Designing a minibinder for a bacterial MmcQ/YjbR family protein

The starting design is a 64-residue minibinder that lays its first and third helices against the target, a bacterial MmcQ/YjbR family DNA-binding protein.

Target sequence: MAKAKRHTPRKTKAKRGVNYARVQEIARELPGVEDSTSYGTPALKVRGTLLARLKEDGETLVLKTTFTDRELLLGAAPDVFYLTDHYLKYPWILVRLPQIDESFLRELMAEAWQLSAPASLVKEREKG

Starting design: QPERFRGLPPPAPSELPAILRVMKMLAAGASVRDARREARRLGISDRRFEYYVDKLFGPERLRQ

A model of the two together, with the target as the first chain:
Amino acid sequence: MAKAKRHTPRKTKAKRGVNYARVQEIARELPGVEDSTSYGTPALKVRGTLLARLKEDGETLVLKTTFTDRELLLGAAPDVFYLTDHYLKYPWILVRLPQIDESFLRELMAEAWQLSAPASLVKEREKG
Amino acid sequence: QPERFRGLPPPAPSELPAILRVMKMLAAGASVRDARREARRLGISDRRFEYYVDKLFGPERLRQ
């Protein structure tokens, strides 16, 4: 009996991935972030500035980054991160939510927040 | 793919932040020696460190 082979070769023991509801919970921890919409899908903004949006597929997060970080992420984890021509000239990266670890997403969202939030809000968070 | 990287398993998802942090040091101009020391501190094996330096910056970077 080959019951030990019911897992795919790439299946891990730990559950991976997040859904958008979890993305929203993580974002709620960041000062000034609010739910919004952008191009007809859910989005996250900090003081009116777009930080992230959900793609129409419901599983891909478009997330603010830097061009340098994007290059590194695409190179290091292409099964999680990708880019389309539409975003080539803008500092965004596409994140496959079912493939990303939650703690890593939390880190990336904090960085996106720091890039998007007003300087006064960033300074206030550093104090406390 | 160089012979020394044959059979290198994929990183655990929890390793990606540490790998990214080290690669960002190199992108910012840190020496390979300093980046390798940080990689070791974070638990990244020498084989894995060298794999990503080669992949993202090219093999010549490892000689600097």

Helix 1 covers a nonpolar patch formed by target Leu72, Leu73, Ala77 and Phe104, bordered by acidic Asp69, Glu107 and Glu111. Helix 3 meets target Leu72, Gly75 and Ala76. All structures and binding effects here are computed, and none is measured. Each candidate edits the parent, the best binder design so far, and is compared with it.

1. Q: Leu20 in helix 1 rests on target Leu72, Leu73 and Phe104, and Leu56 in helix 3 on target Leu72 and Gly75. What follows from changing leucine 20 to isoleucine and leucine 56 to proline? A: The candidate ranks lower, with no reliable placement on the target. Proline may disrupt helix 3, though neither edit is tested alone.

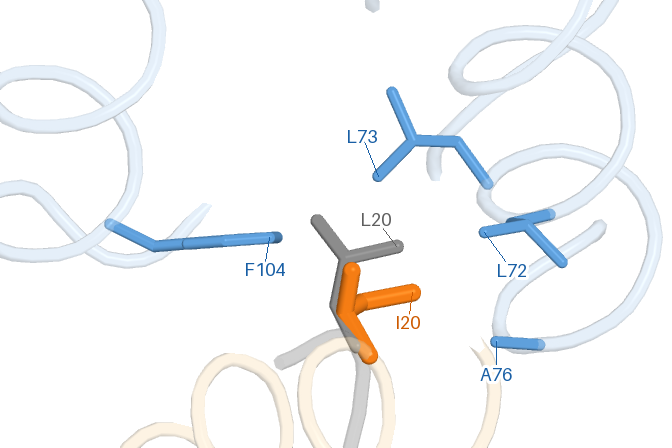
Leucine 20 to isoleucine near target Leu72, Leu73 and Phe104, with the old side chain gray, the new one orange and target residues blue. In every panel, a dashed line is a polar contact in that particular model; the text follows the consensus of the predictions, so the two can differ.

2. Q: In helix 1, Leu16 contacts target Ala77 and Phe104, and Pro17 target Phe104 and Glu107. How do leucine 16 to methionine and proline 17 to histidine fare? A: They are predicted to be tolerated, without displacing the parent. Met16 adds target Ala76 while His17 keeps only Phe104, so gains and losses may cancel.

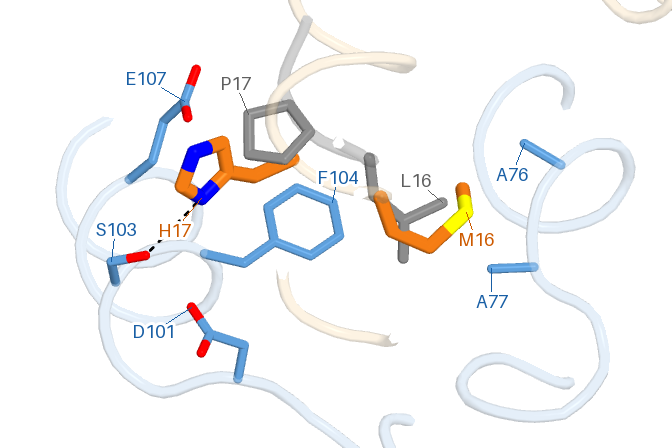
Leucine 16 to methionine and proline 17 to histidine near target Ala77, Phe104 and Glu107.

3. Q: Tyr52 in helix 3 leans on target Ala76. What if we change tyrosine 52 to phenylalanine? A: The ranking is about level, and the parent stays. The ring still meets Ala76, suggesting that the hydroxyl adds little here.

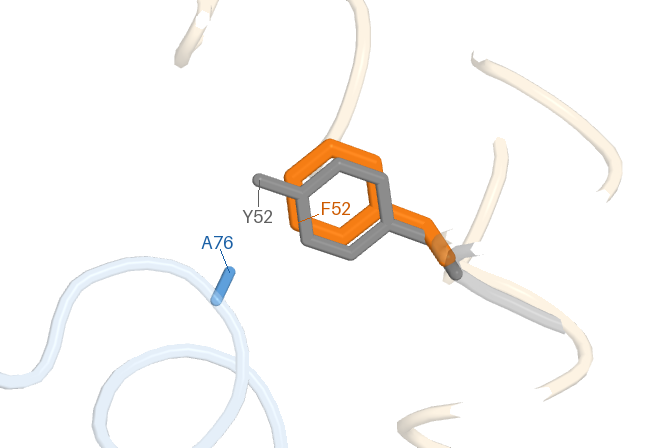
Tyrosine 52 to phenylalanine beside target Ala76.

4. Q: Leu16 touches target Ala77 and Phe104, while Lys55 in helix 3 hydrogen-bonds to the backbone of target Gly75. What about leucine 16 to methionine with lysine 55 to aspartate? A: The calculation disfavors the pair and finds no dependable binding arrangement. Met16 is tolerated in candidate 2, so suspicion falls on aspartate, which cannot donate that hydrogen bond.

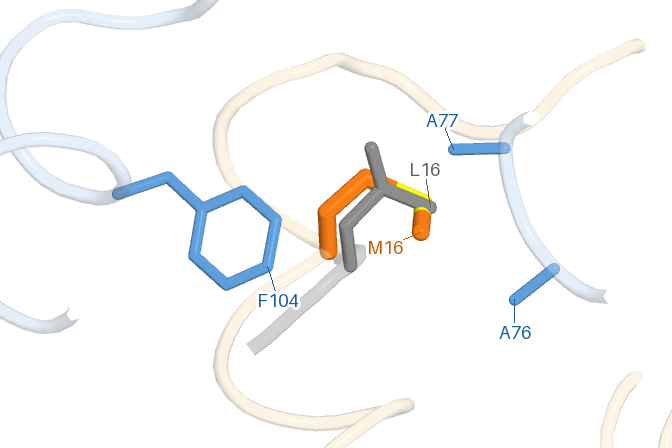
Leucine 16 to methionine near target Ala76, Ala77 and Phe104.

5. Q: Leu20 sits against target Leu72, Leu73 and Phe104. What does leucine 20 to phenylalanine do? A: This is expected to be a much stronger binder, and it becomes the parent. Phe20 keeps those neighbors and reaches target Asp69 and Leu108. The broad ring probably fills the patch more completely.

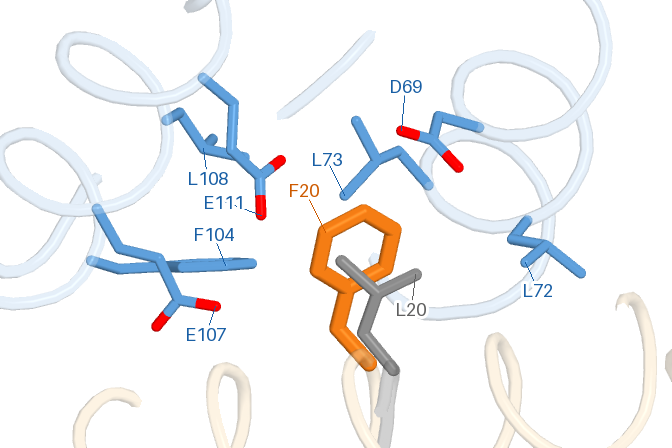
Leucine 20 to phenylalanine among target Asp69, Leu72, Leu73, Phe104 and Leu108.

6. Q: Met23 in helix 1 lies against target Leu72. What happens on changing methionine 23 to lysine? A: The edit is predicted to be severely damaging. Lys23 forms salt bridges with target Asp69 and Glu111, but the binder shifts, parting Phe20 from target Leu72 and Arg21 from target Glu107. The new charge pairs apparently cost more than they return.

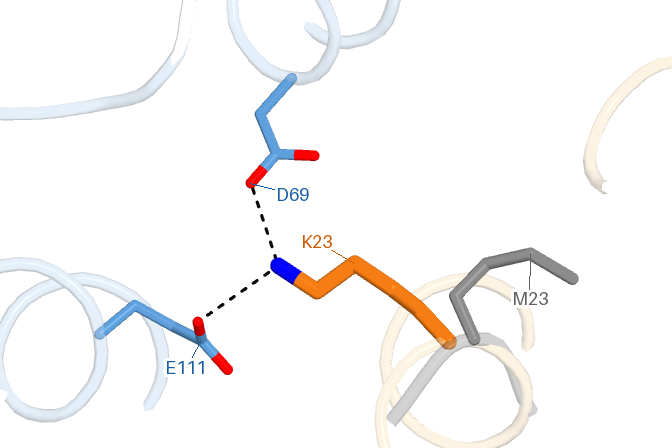
Methionine 23 to lysine near target Asp69 and Glu111, with the old binder superimposed on the new pose.

7. Q: Pro17 contacts target Phe104, while Lys24 in helix 1 touches target Leu72 and pairs with Asp69 and Glu111. How does proline 17 to glycine with lysine 24 to arginine compare? A: It ranks higher, and both edits carry forward. Gly17 only grazes the target, while Arg24 keeps both salt bridges and the Leu72 contact. Arginine's broad charged group may span the acids better, but the credit cannot be divided.

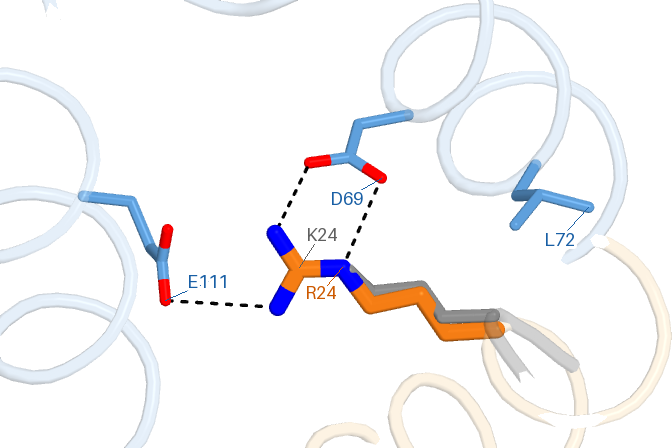
Lysine 24 to arginine beside target Asp69, Leu72 and Glu111.

8. Q: Arg21 in helix 1 pairs with target Glu107, and Leu56 now covers target Gly75 and Ala76. What comes of arginine 21 to histidine and leucine 56 to asparagine? A: The candidate is disfavored by the calculation. His21 makes no lasting contact, and Asn56 meets target Leu72 instead. Either the lost charge pair or the reduced nonpolar cover could be responsible.

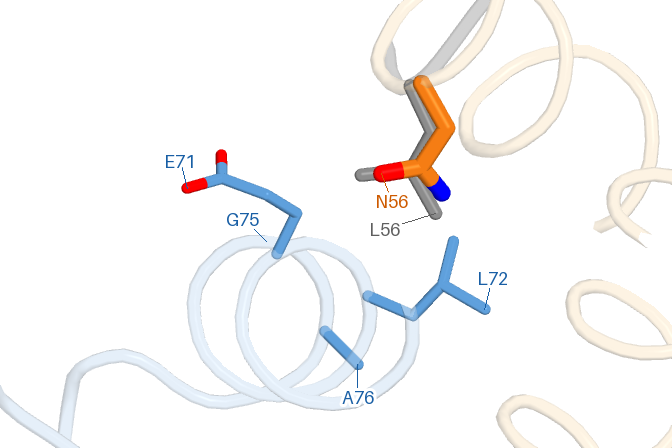
Leucine 56 to asparagine near target Leu72, Gly75 and Ala76.

9. Q: Phe20 spans the target patch from Asp69 to Leu108, and Lys55 bonds to target Gly75. Suppose we change phenylalanine 20 to leucine and lysine 55 to threonine? A: A much weaker binder is expected. Leu20 gives up Asp69 and Leu108, and Thr55 loses the hydrogen bond. Undoing candidate 5 probably accounts for much of this.

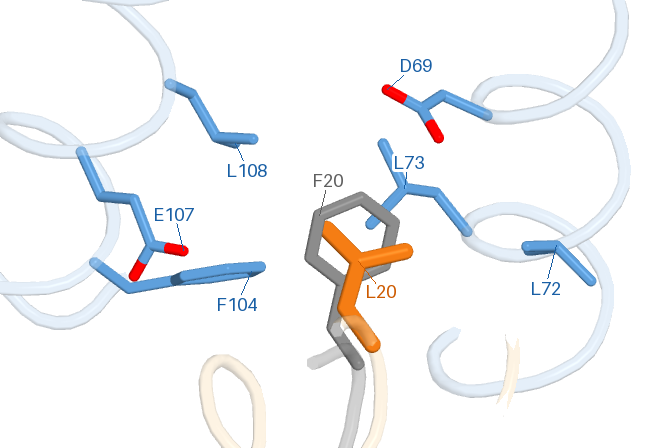
Phenylalanine 20 to leucine among target Asp69, Leu72, Leu73, Phe104 and Leu108.

10. Q: Arg24 bridges target Asp69 and Glu111, and Tyr52 touches target Ala76. Where do arginine 24 to lysine and tyrosine 52 to histidine leave us? A: The candidate ranks far lower. Both new residues keep those partners, and although binder Leu56 leaves Ala76, the contacts do not explain so large a drop.

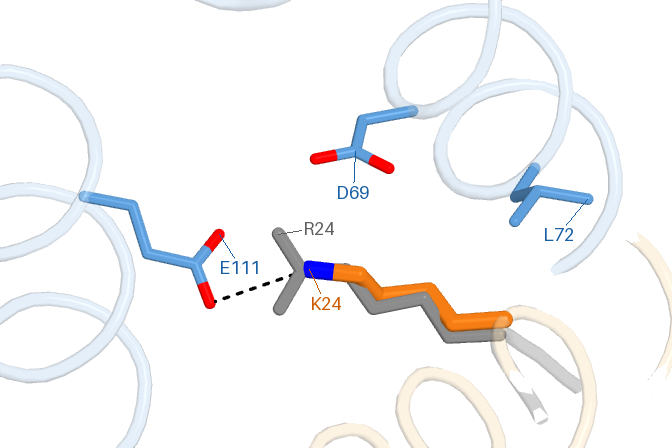
Arginine 24 to lysine beside target Asp69, Leu72 and Glu111.

11. Q: Arg21 lies along target Glu107 in a salt bridge. What is the effect of arginine 21 to isoleucine? A: It is predicted to be damaging. Ile21 scarcely reaches Glu107, and a branched nonpolar side chain likely suits this acidic edge poorly.

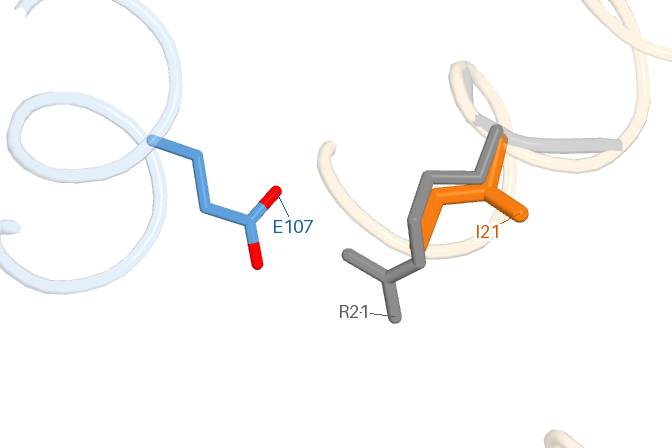
Arginine 21 to isoleucine beside target Glu107.

12. Q: Leu16 meets target Ala77 and Phe104, and Arg21 target Glu107. What about leucine 16 to asparagine with arginine 21 to lysine? A: The calculation sees little difference, so the parent remains. Asn16 keeps only Phe104, and Lys21 has no stable partner. The salt bridge thus seems dispensable in this pairing, perhaps because the positive charge remains.

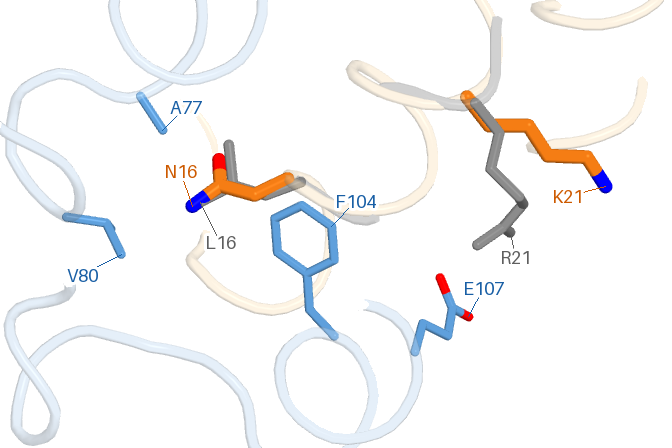
Leucine 16 to asparagine and arginine 21 to lysine near target Ala77, Phe104 and Glu107.

13. Q: Ala27 in helix 1 just brushes target Thr68 and Leu72, while Leu56 covers target Gly75 and Ala76. How do alanine 27 to leucine and leucine 56 to asparagine fare? A: They are strongly disfavored by the calculation. Leu27 settles against Thr68 and Leu72, Asn56 meets Leu72, and binder Lys55 loses its hydrogen bond. Asn56, shared with candidate 8, is a plausible liability, though Leu27 may contribute.

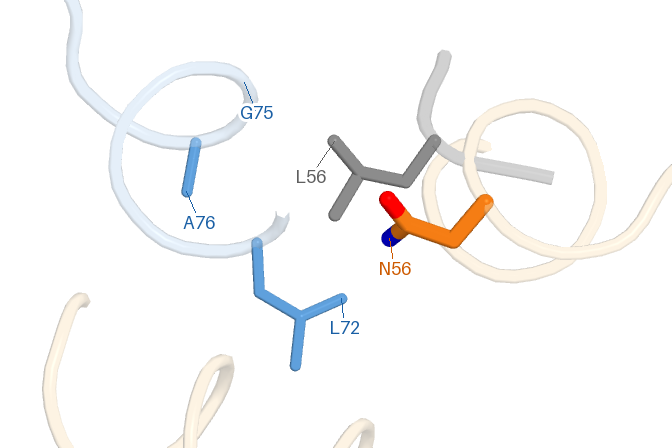
Leucine 56 to asparagine near target Leu72, Gly75 and Ala76.

14. Q: Leu16 rests on target Ala77 and Phe104, and Leu56 on target Gly75 and Ala76. What follows from leucine 16 to histidine and leucine 56 to methionine? A: The pair is predicted to be advantageous and gives the new parent. His16 keeps both neighbors, and Met56 contacts target Leu72 and Gly75. Binder Ile19 and Tyr52 gain interactions with Ala76, and Ala27 with Leu72, while Phe20 leaves target Leu108. Together the edits may seat the helices more snugly.

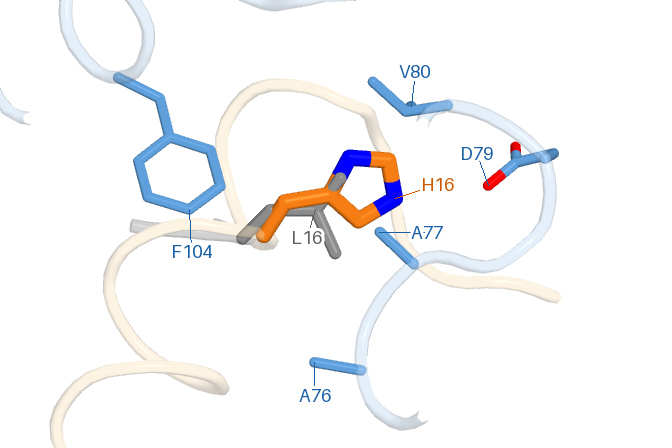
Leucine 16 to histidine near target Ala76, Ala77 and Phe104.

15. Q: In helix 1, Ile19 touches target Ala76, and Phe20 target Asp69, Leu72, Leu73 and Phe104. What if we change isoleucine 19 to arginine and phenylalanine 20 to arginine? A: The candidate ranks far lower, and its position on the target becomes uncertain. Burying charges against a largely nonpolar patch is probably costly.

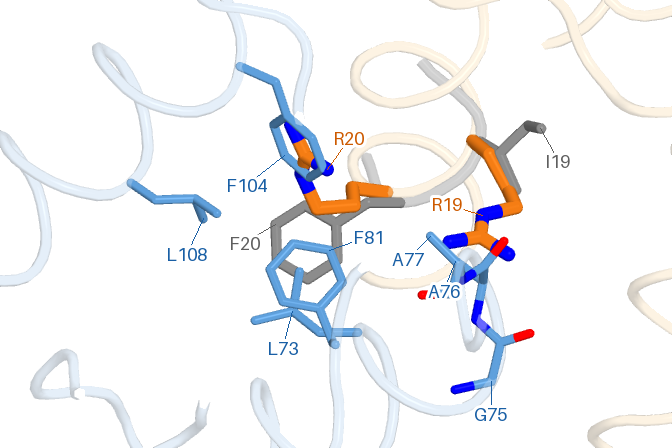
Isoleucine 19 to arginine and phenylalanine 20 to arginine, superimposed on the earlier pose near target Leu73, Ala76 and Phe104.

16. Q: Gly17 grazes target Phe104, while Phe20 covers the central patch. What do glycine 17 to proline and phenylalanine 20 to leucine bring? A: The expected result is a far weaker binder. Pro17 contacts Phe104, but Leu20 loses target Asp69, and binder Arg21 loses its salt bridge. As in candidate 9, removing the ring is the likely main cost.

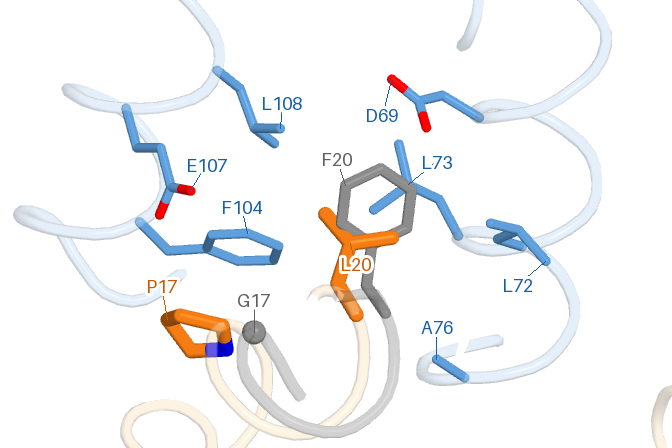
Glycine 17 to proline and phenylalanine 20 to leucine near target Asp69, Leu73 and Phe104.

17. Q: Arg24 pairs with target Asp69 and Glu111, and Tyr52 both touches target Ala76 and hydrogen-bonds to its backbone. How about arginine 24 to lysine with tyrosine 52 to glutamine? A: The calculation disfavors this candidate. Lys24 keeps the salt bridges, but Gln52 hardly meets the target. Like candidate 10, this suggests that arginine, the six-membered ring or both matter.

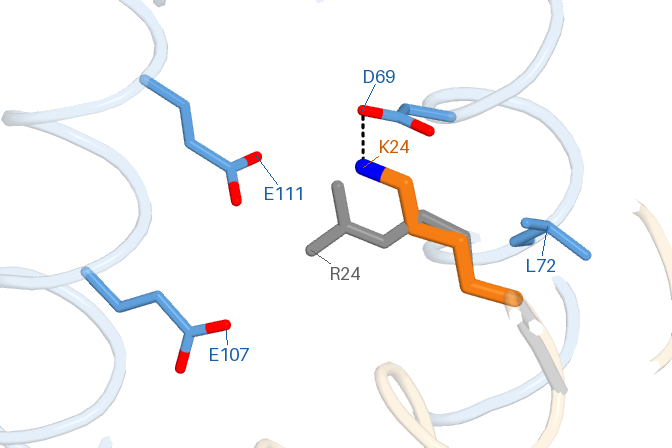
Arginine 24 to lysine near target Asp69, Leu72 and Glu111.

18. Q: Phe20 contacts target Asp69, Leu72, Leu73 and Phe104, while Met23 now only skims Leu72. What comes of phenylalanine 20 to histidine and methionine 23 to leucine? A: They are predicted to be tolerated, and the parent stands. His20 leaves Leu72 but hydrogen-bonds to Asp69, while Leu23 covers Leu72 and target Ala76. Histidine's flat ring may stand in for phenylalanine with this neighbor's help.

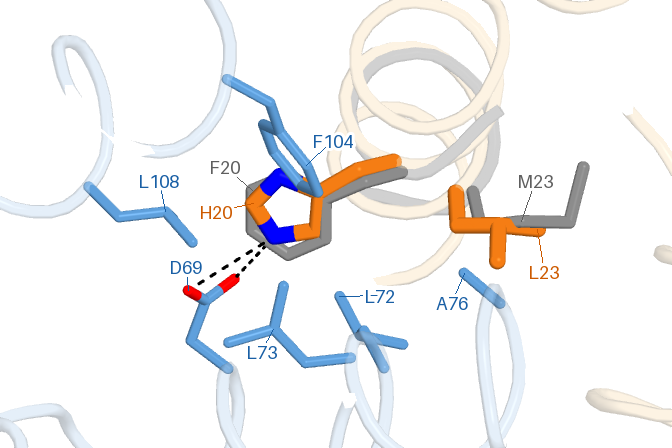
Phenylalanine 20 to histidine and methionine 23 to leucine near target Asp69, Leu72, Ala76 and Phe104.

The best design is candidate 14, carrying His16, Gly17, Phe20, Arg24 and Met56. It ranks far higher than the start, and its interface is predicted with confidence.

Final design: QPERFRGLPPPAPSEHGAIFRVMRMLAAGASVRDARREARRLGISDRRFEYYVDKMFGPERLRQ

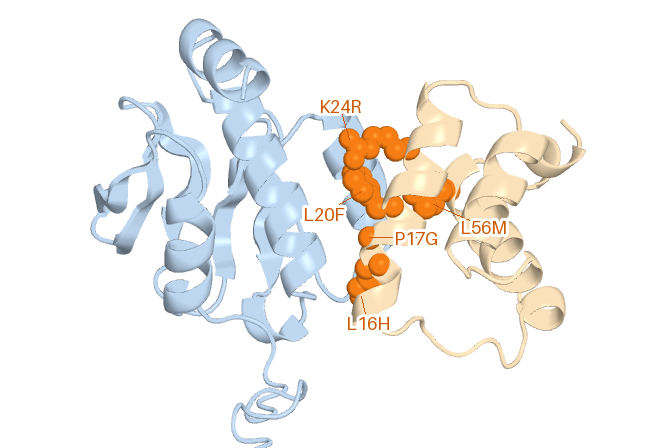
The final complex, with the target pale blue, the binder pale orange and side chains that differ from the start as orange spheres.

What does this target want from a binder? Above all, the predictions favor an aromatic ring at binder position 20, over target Leu72, Leu73 and Phe104. At the acidic border they favor Arg24 toward target Asp69 and Glu111, and a positive side chain at 21 near Glu107. Around target Leu72, Gly75 and Ala76, they favor nonpolar residues at 19, 23 and 56, tyrosine or phenylalanine at 52, and Lys55 as a hydrogen-bond donor. Position 16 appears permissive.

The predictions argue against leucine at 20, isoleucine at 21 and lysine at 23. From paired edits only, they also caution against arginines at 19 and 20, aspartate at 55, and proline or asparagine at 56.